Shaping a nanobody against SufE

The target is the Fe-S metabolism protein SufE from Aliidiomarina: MTWPTADEIQTSLQQANGWEARYRLLLQWARHLTAEDLAERSNDNYVDGCEAAVWLDYTVKSDATLYFQADSESRLIRGLLVVLFAPLQNQTPATIANFDFNAWLTTCQLTHQLTPSRTNGLYQITLRAQALSRSLQP

The binder starts as this nanobody of 118 residues: QVQLVEYGGGSVQAGGYLRLSCVASGSWFSIVLTGWYRQAPGKERELVASISDEGITFYADSVKGRFTISRDNAKNTVYLQMNSLKPEDTAVYYCAARSDDSDDYNYWGQGTQVTVSS

A model of the two together, with the target as the first chain:
């Protein structure tokens, strides 16, 4: 199953009428996260600072781009992970390390519907993804 | 499959209150979003309130501060407490639910009439 593109996500969220409609999109996208994508849920891939448990891993592809795997105990967070990583999938470590997550989340119009704790949790996930990407540069 | 039955509709004077119940039977554990829609004559069906299985609540602007949605998992029931009712709240109220394998609300009740007189 193909991960939705950043453009598809942006268009769908901007067209959704209100928070409930956006939440339903997040539920649809949450189904892209499967147990087969993430090999294990361990202390090594656990992301600290999130309200719900979040695990993050990655695959380095033959063209040196990254493919992220993620999961969470929360359906809302699973949908947000799909949104968060859509612009990062199949990108180089340098591109990911320099990606402006605040601009992306603003474009998606989701930050005003999230609690400050959830917004901070997403920020911790982006810091972890960027740290992983920097560690993979020669 | 899930079947939804609404209770608690009726007639009340403006300023009054009603409590609607939506009782689910069947595979409730797969339901991720449950809510209330209403339709007044000549108008489109609109969201009133909904609640997720994680406890996240959603309200239409027109009912915020007056209506409260809640759920009781032990009874497979979702409640809508409607306070400070106004004549414009008059409508048929439908319970709706969404399962985790669906893209949209896929279960609907038959509806219950709420009439608010001035």

The site is mostly helical. The target's Trp19, Tyr23, Leu27 and Leu76 offer nonpolar surface, Glu20 is acidic, Arg24, Arg31, Arg75 and Arg118 are basic, and Gln28 and the loop residue Ser74 are polar. Numbering runs sequentially along each chain, without an antibody scheme. Every structure and binding effect described here is computed, not measured. Each trial modifies the baseline, meaning the best design so far.

Would leucine in place of the binder's Asp103, in CDR3, strengthen its grip? No, the predicted grip is far weaker. Aspartate rests against the target's Gln28 and forms a salt bridge with Arg31. Leucine cannot pair with that charge, which may be why the variant has no reliable placement.

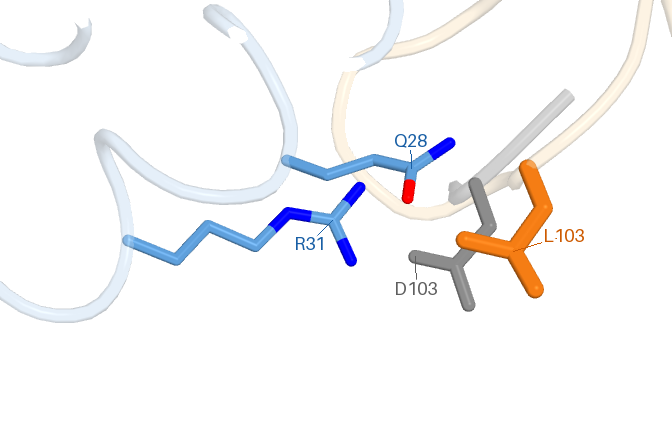
Leucine in place of Asp103 near the target's Gln28 and Arg31, with the old side chain gray, the new one orange and target residues blue. Dashes in these pictures mark polar contacts in a single prediction; the text follows the consensus of the predictions, so the two can differ.

Where does phenylalanine in place of Tyr105, in CDR3, stand against the baseline? Far behind in predicted binding. Tyrosine lies against the target's Arg24 and hydrogen-bonds to Glu20. Phenylalanine keeps the ring but lacks the hydroxyl, and the complex becomes uncertain, suggesting that the hydrogen bond matters.

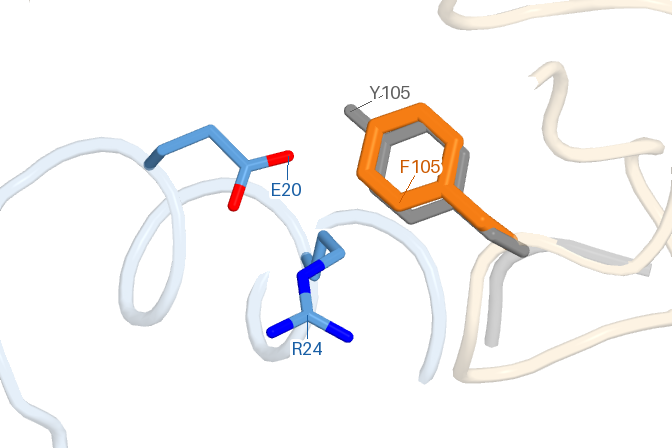
Phenylalanine in place of Tyr105, laid onto the earlier pose by the target's Glu20 and Arg24.

Is binding expected to hold with histidine in place of Ser50 and serine in place of Ile56, both in CDR2? A large loss is likely. Ser50 only grazes the target's Glu20, while Ile56 meets Tyr23 and Leu76. No dependable pose emerges. Crowding by histidine or lost nonpolar contact could each be responsible.

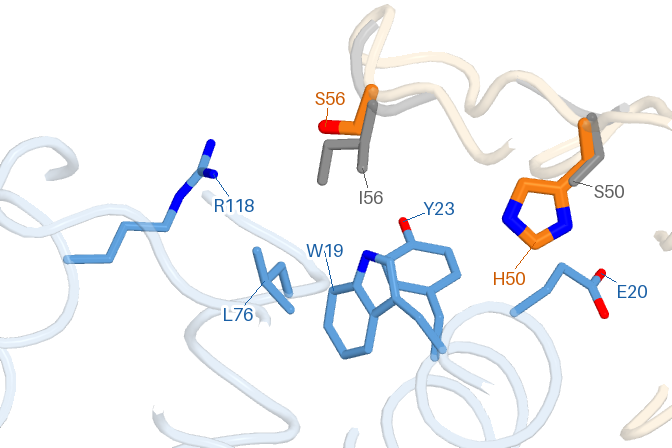
Histidine in place of Ser50 and serine in place of Ile56, laid onto the earlier pose near the target's Glu20, Tyr23 and Leu76.

With isoleucine in place of Leu33 in CDR1 and asparagine in place of Asp53 in CDR2, does predicted binding drop? Yes, steeply. Leu33 sits against the target's Tyr23 and Arg24, and Asp53 forms a salt bridge with Arg75. One swap moves a branch point and the other removes a charge. The variant cannot be placed with confidence, and neither swap can be singled out.

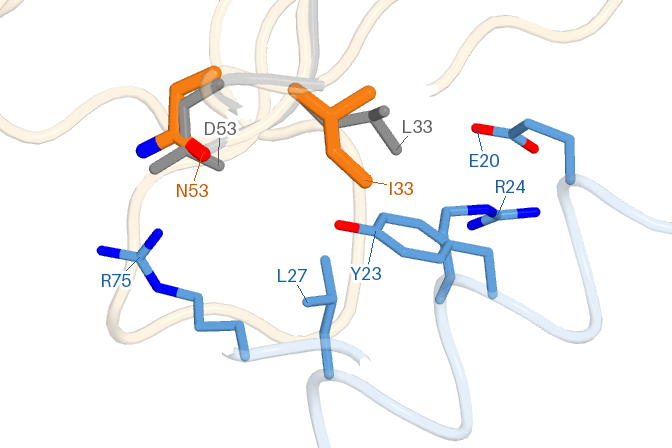
Isoleucine in place of Leu33 and asparagine in place of Asp53, laid onto the earlier pose near the target's Tyr23, Arg24 and Arg75.

Would alanine in place of Phe58, in CDR2, tighten the hold? No, the modelled hold is much looser. The ring covers the target's Trp19, Glu20 and Tyr23. A methyl group cannot span that patch, which plausibly explains why no convincing complex forms.

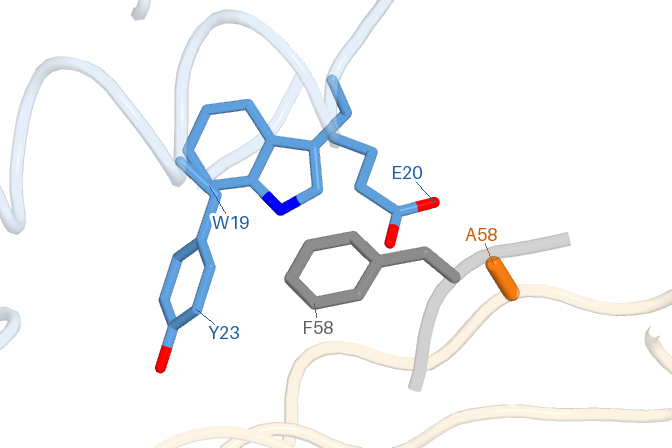
Alanine in place of Phe58 by the target's Trp19, Glu20 and Tyr23.

How does isoleucine in place of Arg98, in CDR3, compare with the baseline? It is ahead in predicted binding. Arginine touches the target's Leu27, whereas isoleucine settles against Arg24, and the binder's Glu54 gains contact with Arg75. Removing a positive charge beside an arginine-rich surface probably helps. Ile98 joins the baseline.

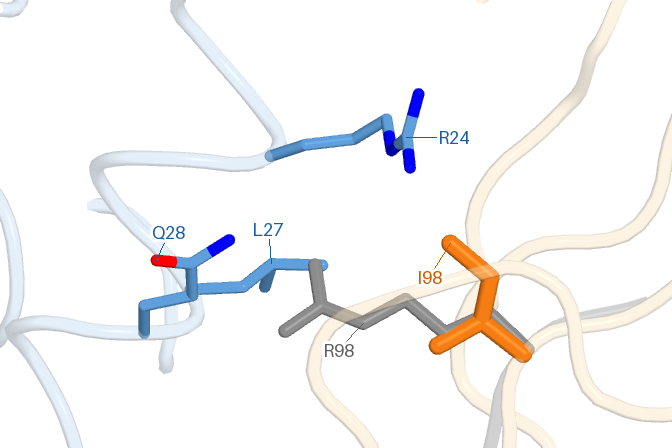
Isoleucine in place of Arg98 near the target's Arg24, Leu27 and Gln28.

Should aspartate in place of Glu54 and leucine in place of Ile56, both in CDR2, keep, gain or lose binding? They are predicted to lose a great deal. Glu54 hydrogen-bonds to the target's Ser74 and the backbone of Arg75 and Leu76. The shorter aspartate instead pairs with Arg118. Leu56 retains the target's Tyr23 but trades Leu76 for Trp19, and the binder's Leu33 leaves Arg24. The new salt bridge apparently cannot offset these changes, though the swaps' separate effects are unknown.

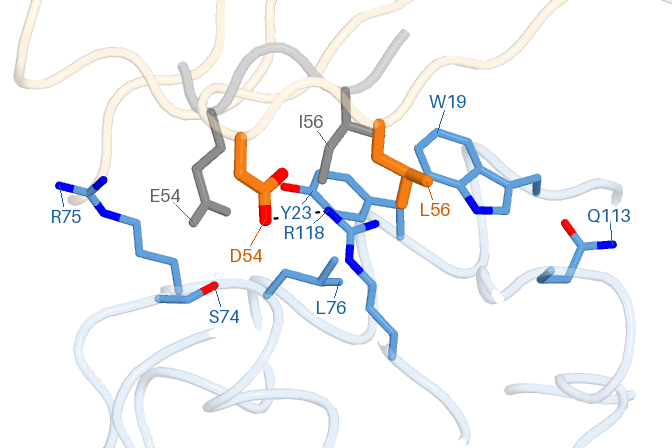
Aspartate in place of Glu54 and leucine in place of Ile56 near the target's Trp19, Tyr23, Ser74, Arg75, Leu76 and Arg118.

Given aspartate in place of Phe29 in CDR1 and glycine in place of Ser50 in CDR2, is binding predicted to fall? No, it is predicted to rise. Position 29 has no lasting target contact before or after, and glycine gives up serine's faint touch on the target's Glu20. The binder's Leu33 now reaches the target's Leu27. Extra room or a more negative charge might help, but the contacts do not settle the cause. Both swaps carry forward.

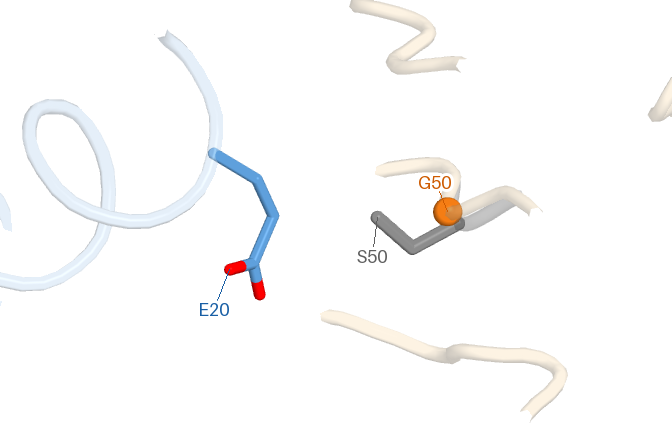
Glycine in place of Ser50 near the target's Glu20.

Would tryptophan in place of Tyr105, in CDR3, improve the grip? No, it greatly weakens the computed grip. Tyrosine's contacts with the target's Glu20 and Arg24 give way to an uncertain pose. Tryptophan can donate a hydrogen bond, but from a bulkier, differently shaped ring. Together with the phenylalanine result, this suggests a need for a well-positioned hydroxyl.

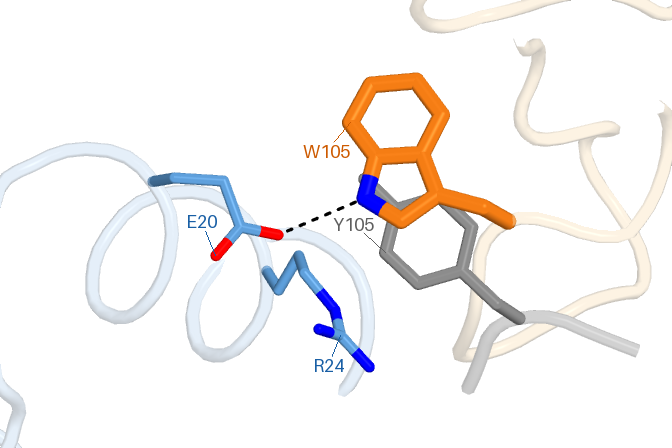
Tryptophan in place of Tyr105 by the target's Glu20 and Arg24.

Where do leucine in place of Ser52 and threonine in place of Phe58, both in CDR2, leave the design? Far behind the baseline in modelled binding. Ser52 nestles against the target's Tyr23, which Phe58 also touches along with Trp19 and Glu20. No trustworthy arrangement results. Leucine may crowd the tyrosine, but losing the ring could be enough by itself.

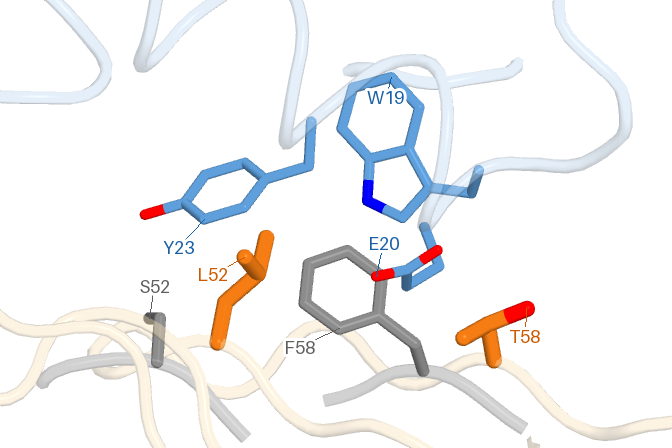
Leucine in place of Ser52 and threonine in place of Phe58 near the target's Trp19, Glu20 and Tyr23.

What is expected of phenylalanine in place of Glu54, in CDR2? A large predicted loss of binding. The ring cannot reproduce glutamate's hydrogen bonds to the target's Ser74 and the neighbouring backbone, and it meets the target's Ala52 in a shifted pose. The target's Arg75 loses the binder's Asp53 and engages CDR3 instead. Glutamate therefore seems to help fix the binder's orientation.

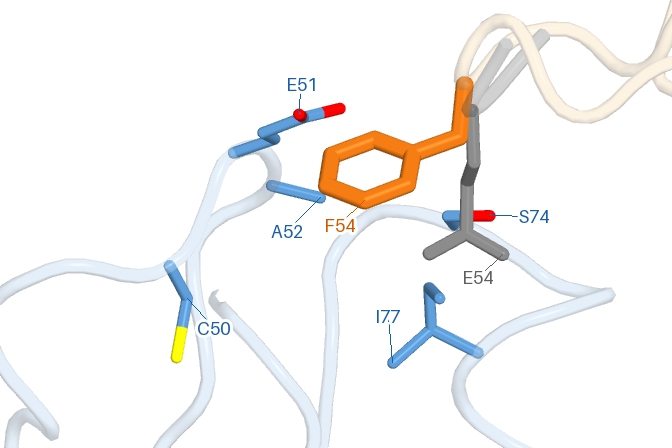
Phenylalanine in place of Glu54, with the old binder laid onto the new pose, near the target's Cys50, Glu51, Ala52, Ser74 and Ile77.

Suppose tyrosine stands in place of Phe58, in CDR2: does predicted binding decline? Yes, sharply. Tyrosine keeps the target's Trp19 but loses Glu20 and Tyr23. The binder's Glu54 gains a salt bridge to Arg118, yet Asp53 loses its own to Arg75, and Leu33 moves from Arg24 and Leu27 to Trp19. Even an added hydroxyl appears to unseat the ring.

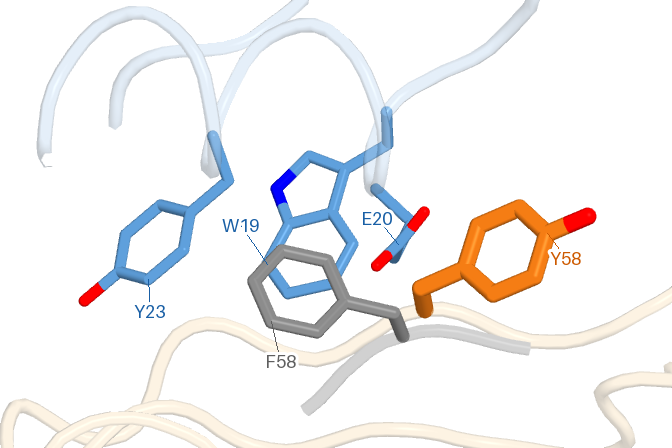
Tyrosine in place of Phe58 by the target's Trp19, Glu20 and Tyr23.

Would isoleucine in place of Leu33 in CDR1, with asparagine in place of Phe58 in CDR2, strengthen binding? No, predicted binding is far weaker. Between them, the original residues cover the target's surface from Trp19 to Leu27, and the variant finds no secure position. A small polar amide is probably a poor substitute for the ring, so isoleucine's own effect remains unresolved.

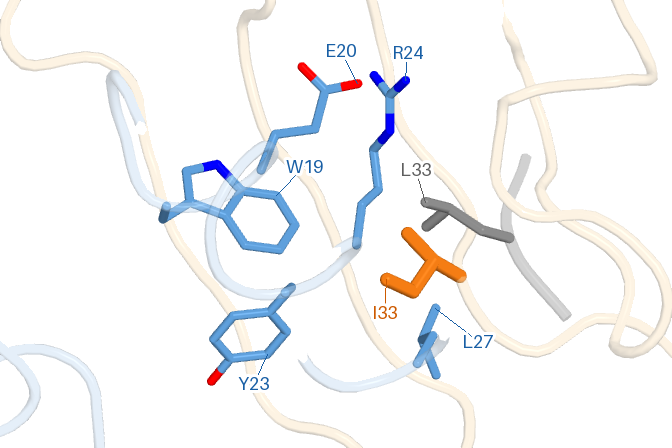
Isoleucine in place of Leu33 near the target's Tyr23, Arg24 and Leu27.

How does phenylalanine in place of Leu33, in CDR1, fare against the baseline? It falls behind in predicted binding. Leucine touches the target's Tyr23, Arg24 and Leu27, while phenylalanine keeps only Tyr23 of these and adds Glu20. The larger, flat ring seems to fit this stretch of helix less well.

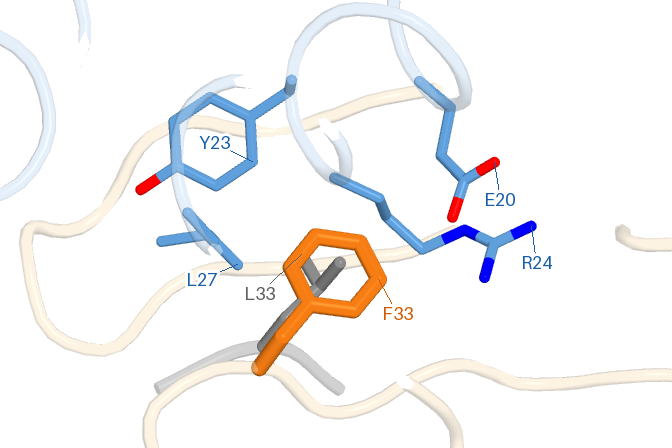
Phenylalanine in place of Leu33 near the target's Glu20, Tyr23, Arg24 and Leu27.

Is aspartate in place of Phe58, in CDR2, likely to keep, gain or lose binding? It is likely to lose much of it. Aspartate touches the target's Trp19 and hydrogen-bonds to the backbone of Trp19 and Glu20, but abandons Tyr23. The binder's Leu33 again slips from Arg24 and Leu27 to Trp19. The new polar bonds apparently do not replace the ring's broad contact.

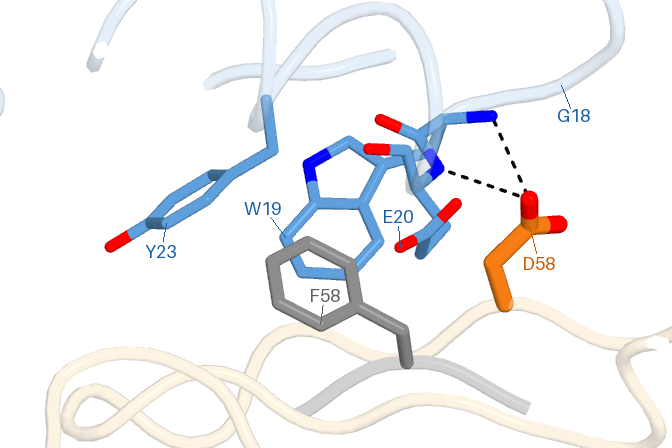
Aspartate in place of Phe58 near the target's Gly18, Trp19, Glu20 and Tyr23.

With alanine in place of Ser52 and arginine in place of Phe58, both in CDR2, is a drop in binding predicted? Yes, a large one. Both original residues lean on the target's Tyr23, and the variant's placement is unreliable. Arginine could in principle pair with the target's Glu20, but it lacks the aromatic ring this patch seems to favor. Alanine's share is unknown.

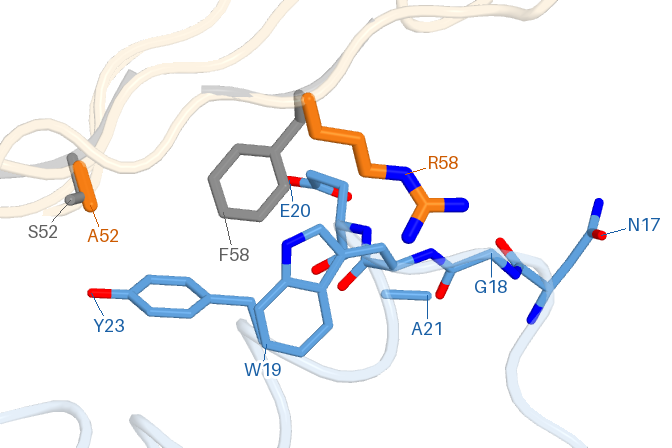
Alanine in place of Ser52 and arginine in place of Phe58, laid onto the earlier pose near the target's Trp19, Glu20 and Tyr23.

Would arginine in place of Ile98, in CDR3, firm up the grip? No, this reversal weakens the predicted grip greatly. Isoleucine lies against the target's Arg24, whereas arginine returns to Leu27 and brings its charge close to Arg31. The binder's Leu33 loses Leu27, and Asp103 loses a backbone hydrogen bond to Gln28. This supports the inference that like charges repel here.

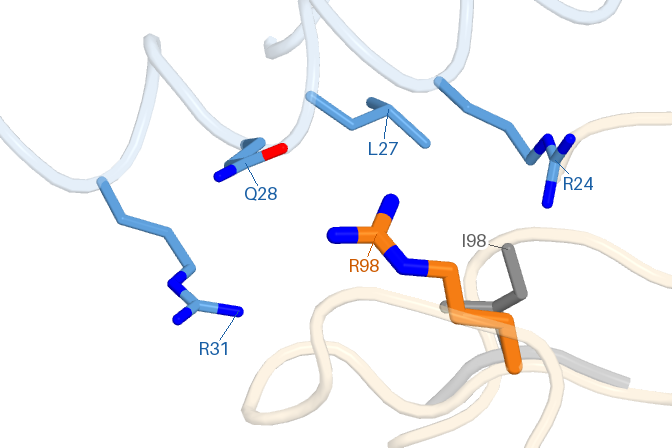
Arginine in place of Ile98 near the target's Arg24, Leu27, Gln28 and Arg31.

Where does alanine in place of Val32, in CDR1, stand relative to the baseline? Ahead, in predicted binding. Valine touches the target's Arg75, and alanine touches Leu27 as well. The binder's Asp29 gains a backbone hydrogen bond to Arg75, and Ser52 a hydrogen bond to Tyr23. Some contacts lapse, including Leu33 with the target's Tyr23 and Ile56 with Leu76. The smaller side chain may let CDR1 sit closer. Ala32 is kept.

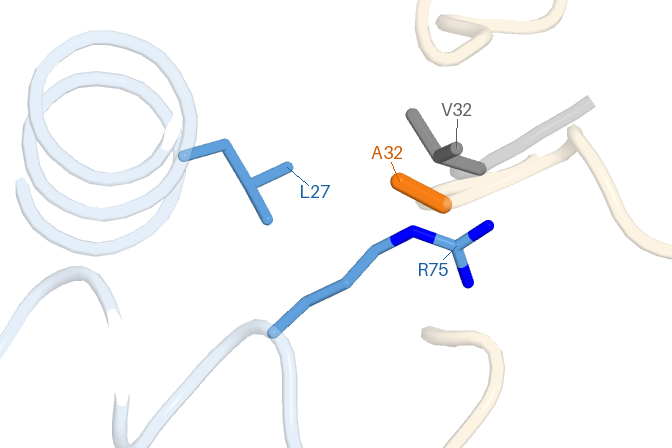
Alanine in place of Val32 by the target's Leu27 and Arg75.

The best design overall carries Asp29, Ala32, Gly50 and Ile98. It has a confidently modelled interface and far better predicted binding than the start.

Its sequence is: QVQLVEYGGGSVQAGGYLRLSCVASGSWDSIALTGWYRQAPGKERELVAGISDEGITFYADSVKGRFTISRDNAKNTVYLQMNSLKPEDTAVYYCAAISDDSDDYNYWGQGTQVTVSS

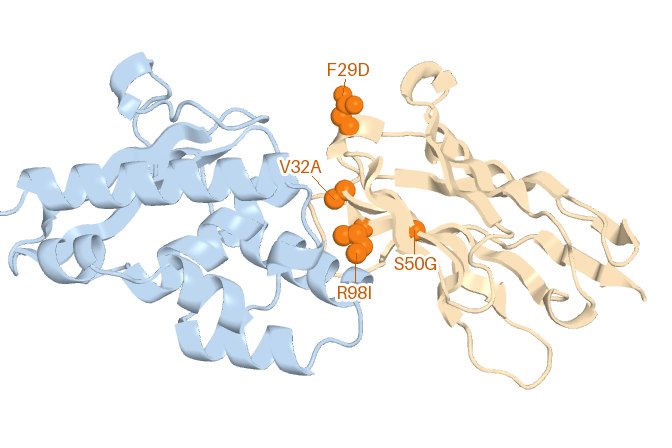
The final complex, with the target pale blue, the binder pale orange and side chains that differ from the start as orange spheres.

The predictions favor a binder with phenylalanine at 58 across the target's Trp19, Glu20 and Tyr23, leucine at 33 against Arg24 and Leu27, and tyrosine at 105 bonding to Glu20. They favor acidic side chains around that core: Glu54 at the target's Ser74 and nearby backbone, Asp103 at Arg31 and, on less direct evidence, Asp53 at Arg75. Position 32 suits a small residue and position 98 an uncharged, aliphatic one. The binder's Asp29, Gly50, Ser52 and Ile56 belong to the preferred design, but none is tested alone. The changes to avoid are positive charge near the target's Arg31, nonpolar replacements for Glu54 or Asp103, extra bulk at 33, and even close aromatic substitutes at 58 or 105.